The target is a four helix bundle protein from Verrucomicrobiota.

Target sequence: MNAPKPLGKVNSYRDLVVWQKSRSLAIDTYRLCMSPHFERHRGLADQIMRSAISIPSNIAEGDERGTNKDALRFLLIARGSLAELETQLGIAEAVGIMDRITGGQMMVQLDEVARLLGGTIKMRKSREEN

Starting minibinder sequence: DKEIEKALDKIYEDHKKEIKEPVKKGKLNAKKALAKLGKKMQAYFKENGLDVDKLNEYWDKYEKELNKFVAEQ

Predicted complex (target, then binder):
């Protein structure tokens, strides 16, 4: 069990915008997968939900680790899950499970998380290279 | 039908006014503007007890017009 972070000057993962946005993406994705459109597609829905939840989970775990190297490792796992999610949602749209209006909204959220995650990974990498 | 289209036209015109300055300043692109518009129109359907999937029947018009509007800014 990890020790609680000190009070006062703690950079909790809950303060990270990338975590906040990835959590919102996961919640919105879960709600989408529970809609009638996915009623006959529970296998794909389960995969999508697992991918979506994995993103904020790995960001949080990386932030709780004590080293930059471990943090980076979990951020890269989160990026992999984001690519999985994008692929799976794209398939859902292509086969008509999800309409393109909703698909466009999900893509905006995905792109935002991707940008934030990329920036976070770049920052962590620059710490190791210097 | 005509009442829906009239309501959607108003939502669209108000949306253009809202996004004009952010788009000019590069703070909002067409993709984001469309996503925001889609949410507003979906909300209208939900709030009025309409089948949200019916929005797809009207969407092509607004998508084309908004992309053009954003490109012109």
């Amino acid at each position: 069990m990890n020790a609680p972070k000190p009070l006062g000057k703690v950079n909790s993962y809950r303060d990270l915008v990338v975590w906040q946005k990835s959590r919102s993406l996961a919640i919105d994705t879960y709600r989408l997968c529970m809609s009638p459109h996915f009623e006959r597609h529970r296998g794909l829905a389960d995969q999508i939900m697992r991918s979506a939840i994995s993103i904020p989970s790995n960001i949080a775990e990386g932030d709780e680790r004590g080293t930059n190297k471990d943090a980076l490792r979990f951020l890269l796992i989160a990026r992999g899950s984001l690519a999985e999610l994008e692929t799976q949602l794209g398939i859902a749209e292509a086969v008509g499970i999800m309409d393109r209006i909703t698909g466009g909204q999900m893509m905006v959220q995905l792109d935002e998380v991707a940008r934030l995650l990329g920036g976070t990974i770049k920052m962590r990498k620059s710490r190791e290279e210097n | 039908d005509k009442e829906i289209e009239k309501a959607l036209d108003k939502i669209y015109e108000d949306h253009k006014k809202e996004i004009k300055e952010p788009v000019k300043k590069g703070k909002l692109n067409a993709k984001k503007a469309l996503a925001k518009l889609g949410k507003k129109m979906q909300a209208y359907f939900k709030e009025n007890g309409l089948d949200v999937d019916k929005l797809n029947e009207y969407w092509d018009k607004y998508e084309k017009e908004l992309n053009k509007f954003v490109a012109e800014q």

All structures and binding outcomes here are computed predictions, not measurements.

## Variant 1: Asn56 and Glu63

The binder takes phenylalanine in place of Asn56 and leucine in place of Glu63, both on helix 3. Asn56 grazes target Asp99 and Ile101, while Glu63 forms a salt bridge with target Arg100. Predicted affinity falls far below that of the starting design, our running best. No reliable pose emerges. Losing a charge pair or crowding the interface with an aromatic ring could each be responsible.

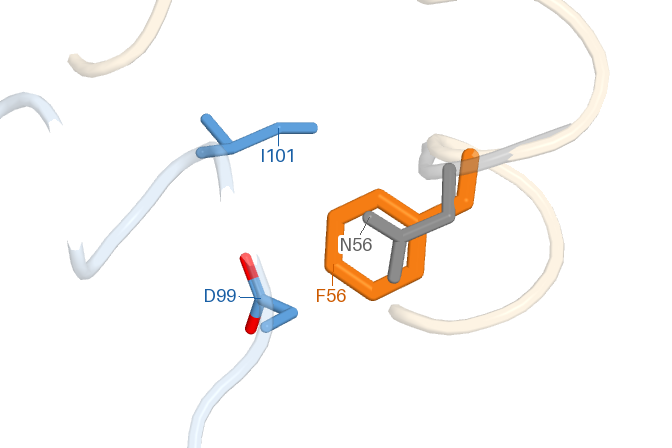
Phenylalanine in place of Asn56, overlaid on the earlier pose, with the old side chain gray, the new one orange, and target Asp99 and Ile101 blue. Dashes in these pictures mark polar contacts in a single prediction; the text goes by what most predictions agree on, which may be fewer bonds.

## Variant 2: Gly38 and Glu63

Lysine goes in place of both Gly38, which brushes target Ile101 and Gln105 from helix 2, and Glu63, the partner of target Arg100. With these swaps, the modelled association deteriorates sharply. The binder's placement becomes uncertain. Lysine may not fit where glycine sat, and at position 63 it would probably repel the arginine.

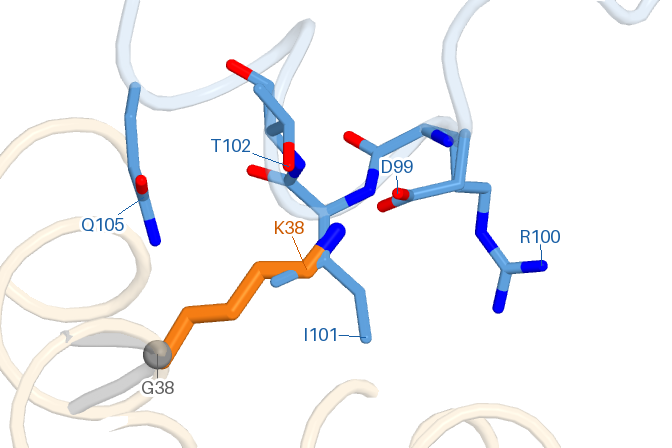
Lysine in place of Gly38, overlaid on the earlier pose near target Ile101 and Gln105.

## Variant 3: Lys32, Asn56 and Asp60

Here the binder has asparagine in place of Lys32, leucine in place of Asn56 and alanine in place of Asp60. Lys32 rests against target Val108, Asn56 grazes target Asp99 and Ile101, and Asp60 pairs with target Arg100. Against the running best, the prediction is far worse. There is no dependable pose. Alanine cannot keep the salt bridge, though any of the three swaps may contribute.

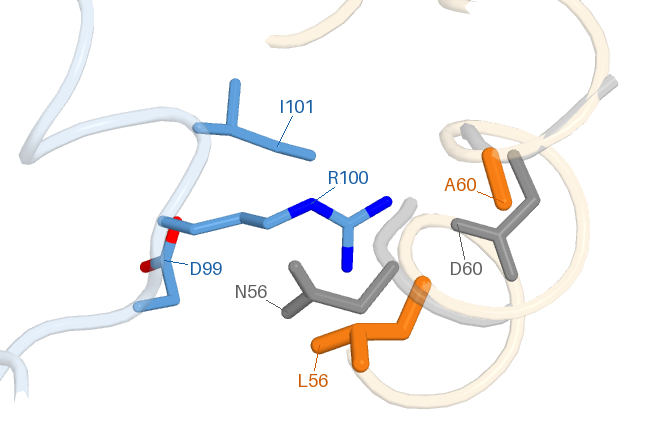
Leucine in place of Asn56 and alanine in place of Asp60, overlaid on the earlier pose near target Asp99, Arg100 and Ile101.

## Variant 4: Ala35, Leu55 and Glu63

The swaps are leucine in place of Ala35, alanine in place of Leu55 and asparagine in place of Glu63. Ala35 nestles against target Gln105 and Val108, Leu55 meets target Ile101, and Glu63 pairs with target Arg100. Following these changes, the complex shows impaired predicted binding. Its geometry is uncertain, so crowding at 35, lost hydrophobic packing at 55 and lost charge at 63 all remain possible causes.

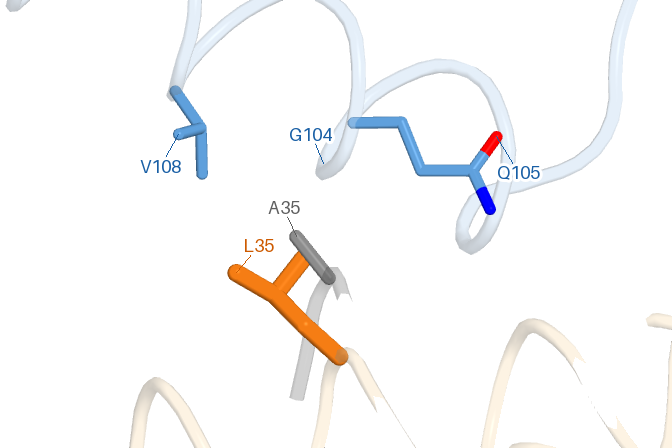
Leucine in place of Ala35, beside target Gly104, Gln105 and Val108.

## Variant 5: Ala35, Asn56 and Trp59

This variant has glutamate in place of Ala35, leucine in place of Asn56 and isoleucine in place of Trp59. Ala35 meets target Gln105 and Val108, Asn56 skims target Asp99 and Ile101, and Trp59 lies against that isoleucine. The swaps are expected to leave the binder far less able to bind. No clear pose is found. Burying a charge and giving up tryptophan's broad surface are both plausible costs.

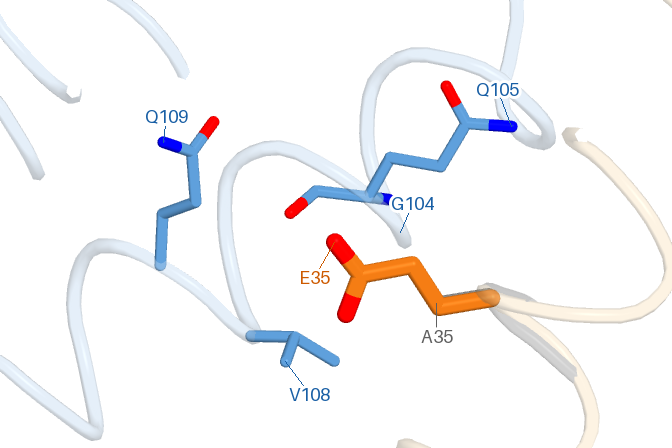
Glutamate in place of Ala35, overlaid on the earlier pose near target Gln105 and Val108.

## Variant 6: Lys16

Isoleucine goes in place of Lys16, a binder helix 1 residue with no persistent target contact. Predicted affinity roughly matches the running best, and the swap is not kept. Isoleucine makes no lasting contact either, which probably explains the tolerance.

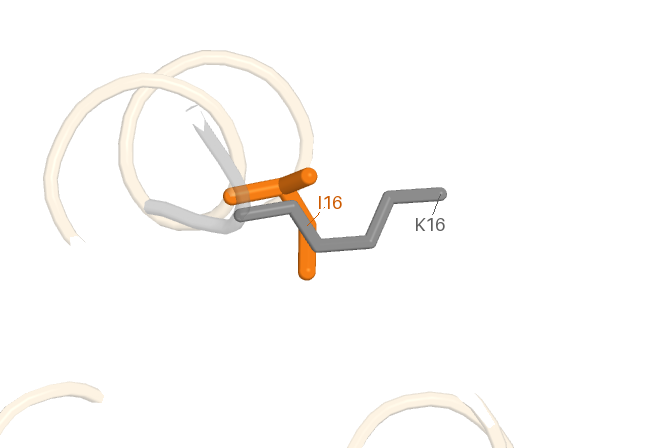
Isoleucine in place of Lys16, with no target residue nearby.

## Variant 7: Glu57

Aspartate goes in place of Glu57, which sits on binder helix 3 without steadily touching the target. With this swap, the modelled association deteriorates greatly. The pose becomes unreliable, although the side chain keeps its charge and loses only one carbon. The contacts do not explain this result.

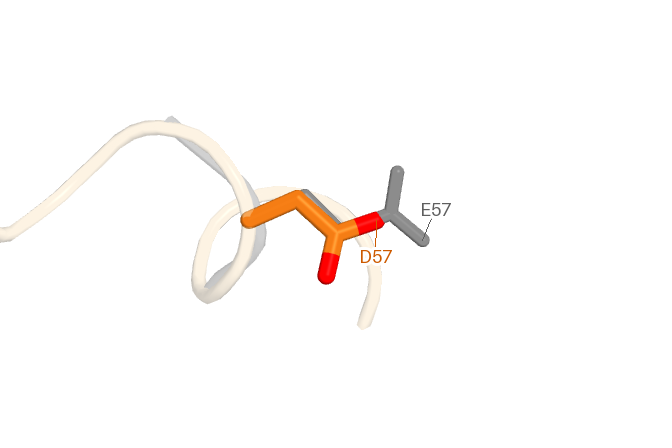
Aspartate in place of Glu57, with no target residue nearby.

## Variant 8: Lys31 and Gly38

Binder helix 2 receives arginine in place of Lys31 and valine in place of Gly38. Lys31 forms a salt bridge with target Asp111, and Gly38 brushes target Ile101 and Gln105. Compared with the running best, still the starting design, computed binding is far worse. No trustworthy pose results. Arginine preserves the charge, so valine's branched bulk is the likelier cause, though it is not tested alone.

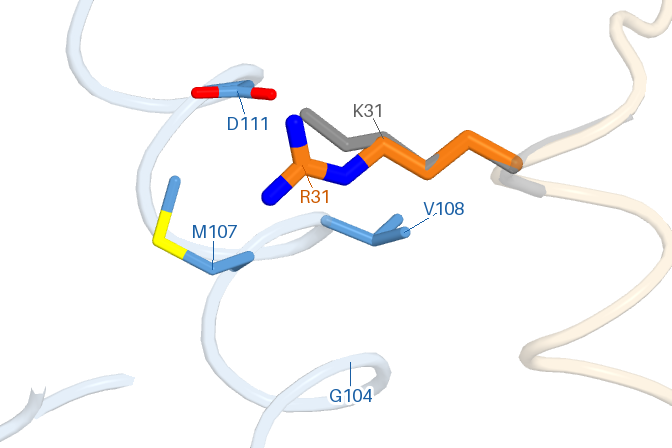
Arginine in place of Lys31, overlaid on the earlier pose near target Val108 and Asp111.

## Variant 9: Lys25

Glutamate goes in place of Lys25, on binder helix 1 and without a regular target contact. Following this swap, the complex shows improved predicted binding, and the variant becomes the running best. Glu25 makes no steady contact either, and binder Lys31 loses its salt bridge to target Asp111. The contacts do not account for the gain; an effect on the binder's fold or overall charge is possible.

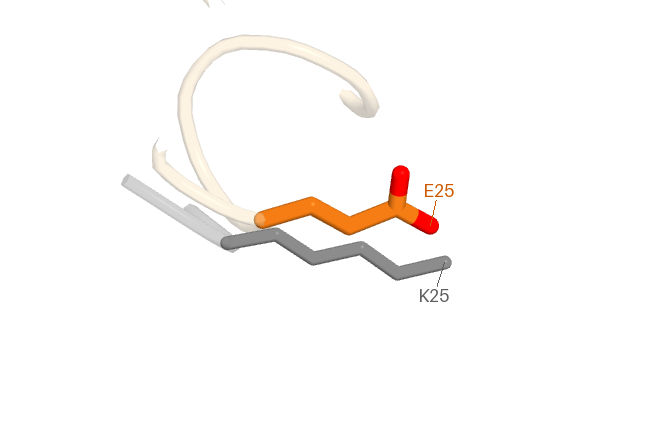
Glutamate in place of Lys25, with no target residue nearby.

## Variant 10: Lys32

The binder, now carrying Glu25, takes glutamine in place of Lys32, which leans on target Val108. It is predicted to be about as able to bind as before, so the running best stands. Glutamine meets the same valine, suggesting that this contact depends on the side chain's carbon stem more than its charge.

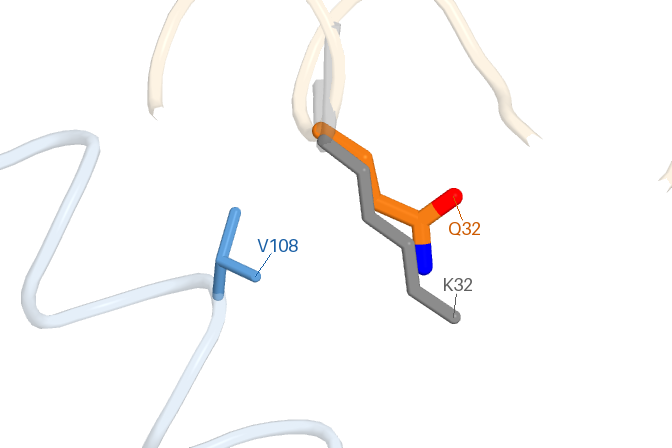
Glutamine in place of Lys32, beside target Val108.

## Variant 11: Asn56

Leucine goes in place of Asn56, which in the running best sits against target Asp99. Predicted affinity drops steeply. The binder has no well-defined pose. Leucine is similar in size but its side chain cannot hydrogen bond, so it probably makes a poor neighbor for a carboxylate. This swap may also have contributed to the losses in variants 3 and 5.

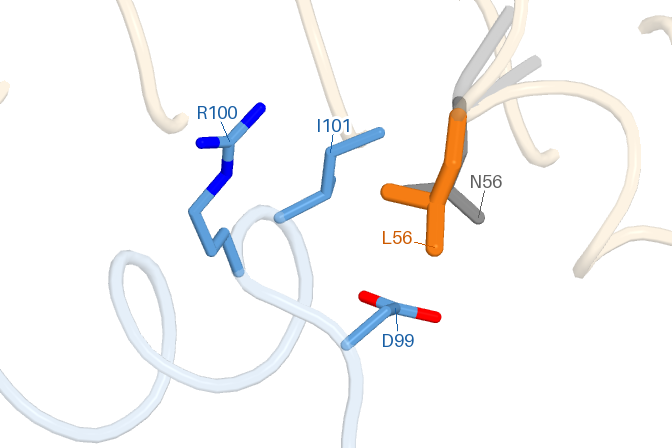
Leucine in place of Asn56, beside target Asp99, Arg100 and Ile101.

## Variant 12: Lys31

Asparagine goes in place of Lys31, which now only skims target Val108. With this swap, the computed association deteriorates severely. No reliable pose remains. So light a contact hardly explains the loss, but a long, positive side chain near target Asp111 may matter even without a steady salt bridge.

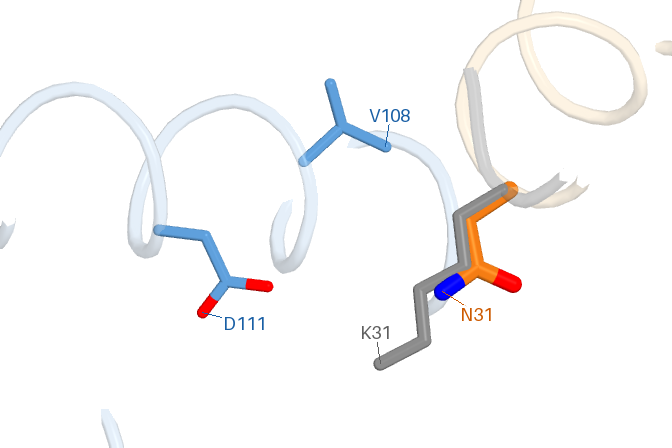
Asparagine in place of Lys31, overlaid on the earlier pose near target Val108 and Asp111.

## Variant 13: Lys2, Tyr12 and Lys32

The binder takes proline in place of Lys2, leucine in place of Tyr12 and glutamine in place of Lys32. The first two sit on helix 1 without lasting target contacts, while Lys32 meets target Val108. Against the running best, the prediction is better, and all three swaps are carried forward. Gln32 keeps the valine contact, and Pro2 and Leu12 gain none. Since glutamine alone was neutral, the helix 1 swaps may help indirectly, perhaps through the binder's fold.

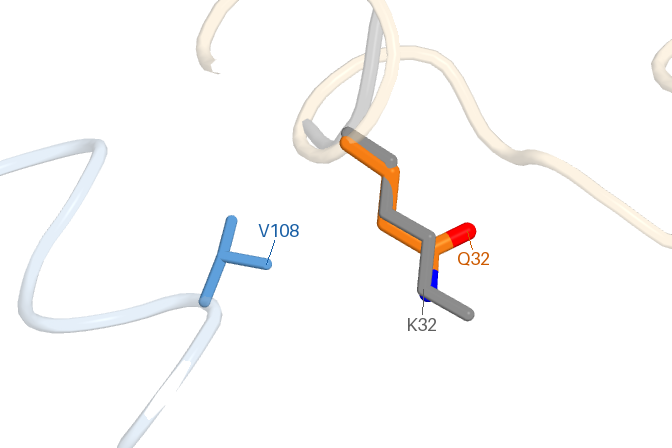
Glutamine in place of Lys32, next to target Val108.

## Variant 14: Lys31 and Lys36

Binder helix 2 takes arginine in place of Lys31, which grazes target Val108, and glutamate in place of Lys36, which has no steady target partner. Following these swaps, the complex shows improved modelled binding, and both join the running best. Arg31 restores the salt bridge to target Asp111, while Glu36 gains no contact. Arginine's reach and broad charged tip plausibly suit the aspartate, although neither swap is isolated. The result also adds to the suspicion on valine in variant 8.

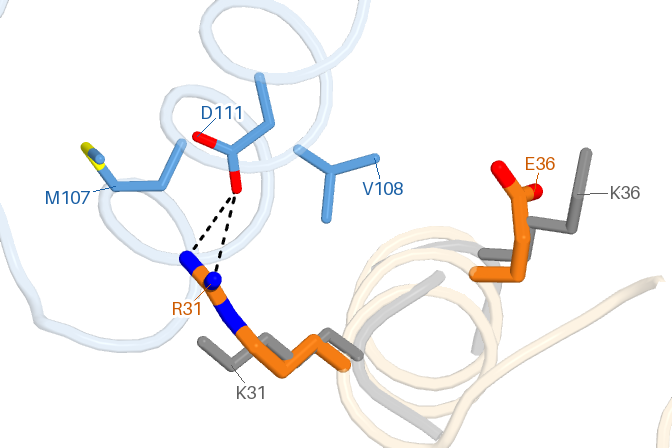
Arginine in place of Lys31 and glutamate in place of Lys36, with target Met107, Val108 and Asp111.

## Variant 15: Leu28 and Glu57

The swaps are isoleucine in place of Leu28, in a binder loop, and aspartate in place of Glu57. Neither old residue consistently touches the target. The variant is expected to leave the binder about as able to bind, and is not kept. Neither new residue engages the target, and the contacts do not explain why aspartate is now tolerated.

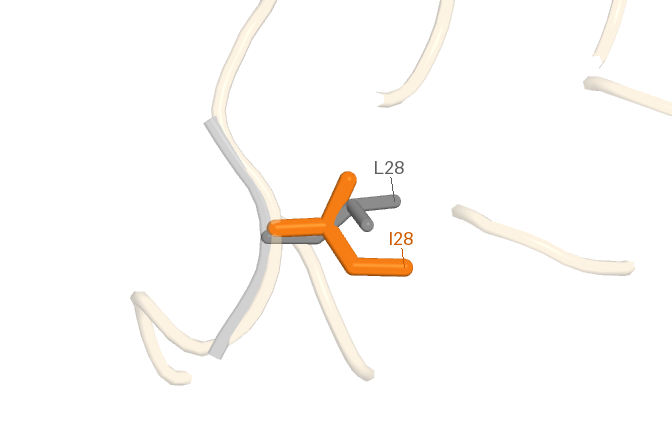
Isoleucine in place of Leu28, with no target residue nearby.

## Variant 16: Arg31, Gln32 and Leu55

The binder takes phenylalanine in place of Arg31, asparagine in place of Gln32 and alanine in place of Leu55. The old residues contact target Asp111, Val108 and Ile101, respectively. Predicted affinity decreases greatly relative to the running best. The pose is uncertain. Removing a salt bridge and shortening two packing side chains could each contribute.

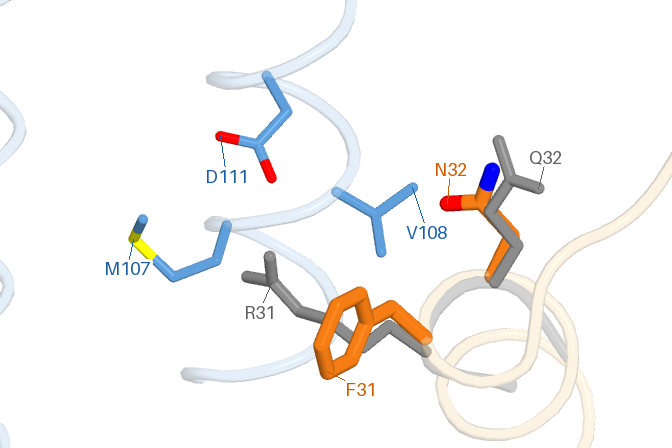
Phenylalanine in place of Arg31 and asparagine in place of Gln32, overlaid on the earlier pose near target Met107, Val108 and Asp111.

## Variant 17: Glu57

The only swap is aspartate in place of Glu57, which still has no steady target contact. With it, the modelled association seems to hold, and the running best stays. Asp57 makes no lasting contact either. The contrast with variant 7 suggests that a swap's effect can depend on the rest of the binder.

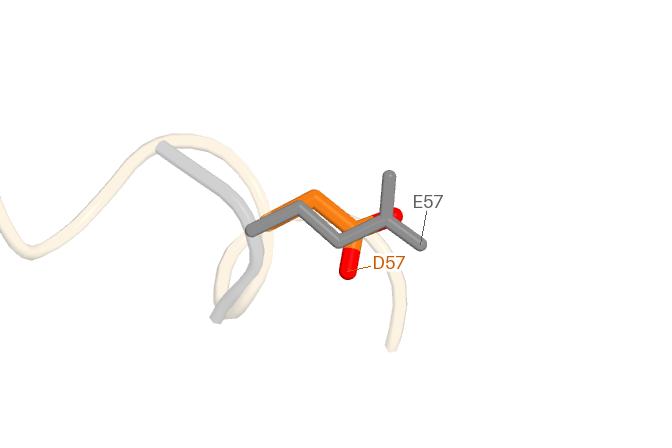
Aspartate in place of Glu57, with no target residue close enough to show.

## The overall best and what the target wants

Variant 14 is the overall best, with a confidently modelled interface and far better predicted binding than the start. It carries Pro2, Leu12, Glu25, Arg31, Gln32 and Glu36.

Final sequence: DPEIEKALDKILEDHKKEIKEPVKEGKLNARQALAELGKKMQAYFKENGLDVDKLNEYWDKYEKELNKFVAEQ

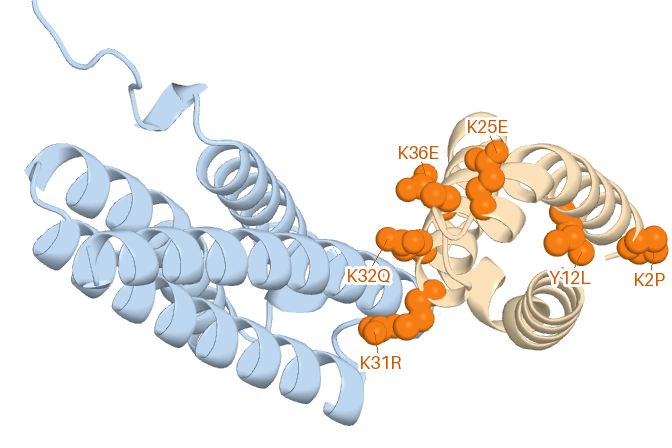
The final complex, with the target pale blue, the binder pale orange and the side chains that differ from the start as orange spheres.

The predictions favor a packed center flanked by charge pairs, all presented by binder helices 2 and 3. Hydrophobic Leu55 and Trp59 cover target Ile101, and small Ala35 fits against target Gln105 and Val108. The longer Lys39 and Gln32 lie against that glutamine and valine, respectively. On one flank, acidic Asp60 and Glu63 pair with target Arg100; on the other, long, positive Arg31 reaches target Asp111. Polar binder residues add hydrogen bonds: Gln42 to target Thr102 and Gln105, Asn56 to target Asp99, and Asp53 to target His37, despite lying near the like charge of target Asp99.

At the interface, the predictions argue most directly against leucine at binder position 56 and asparagine at 31. Combined swaps also suggest avoiding larger side chains at 35 and 38, smaller ones at 55 and 59, and loss of the acids at 60 and 63.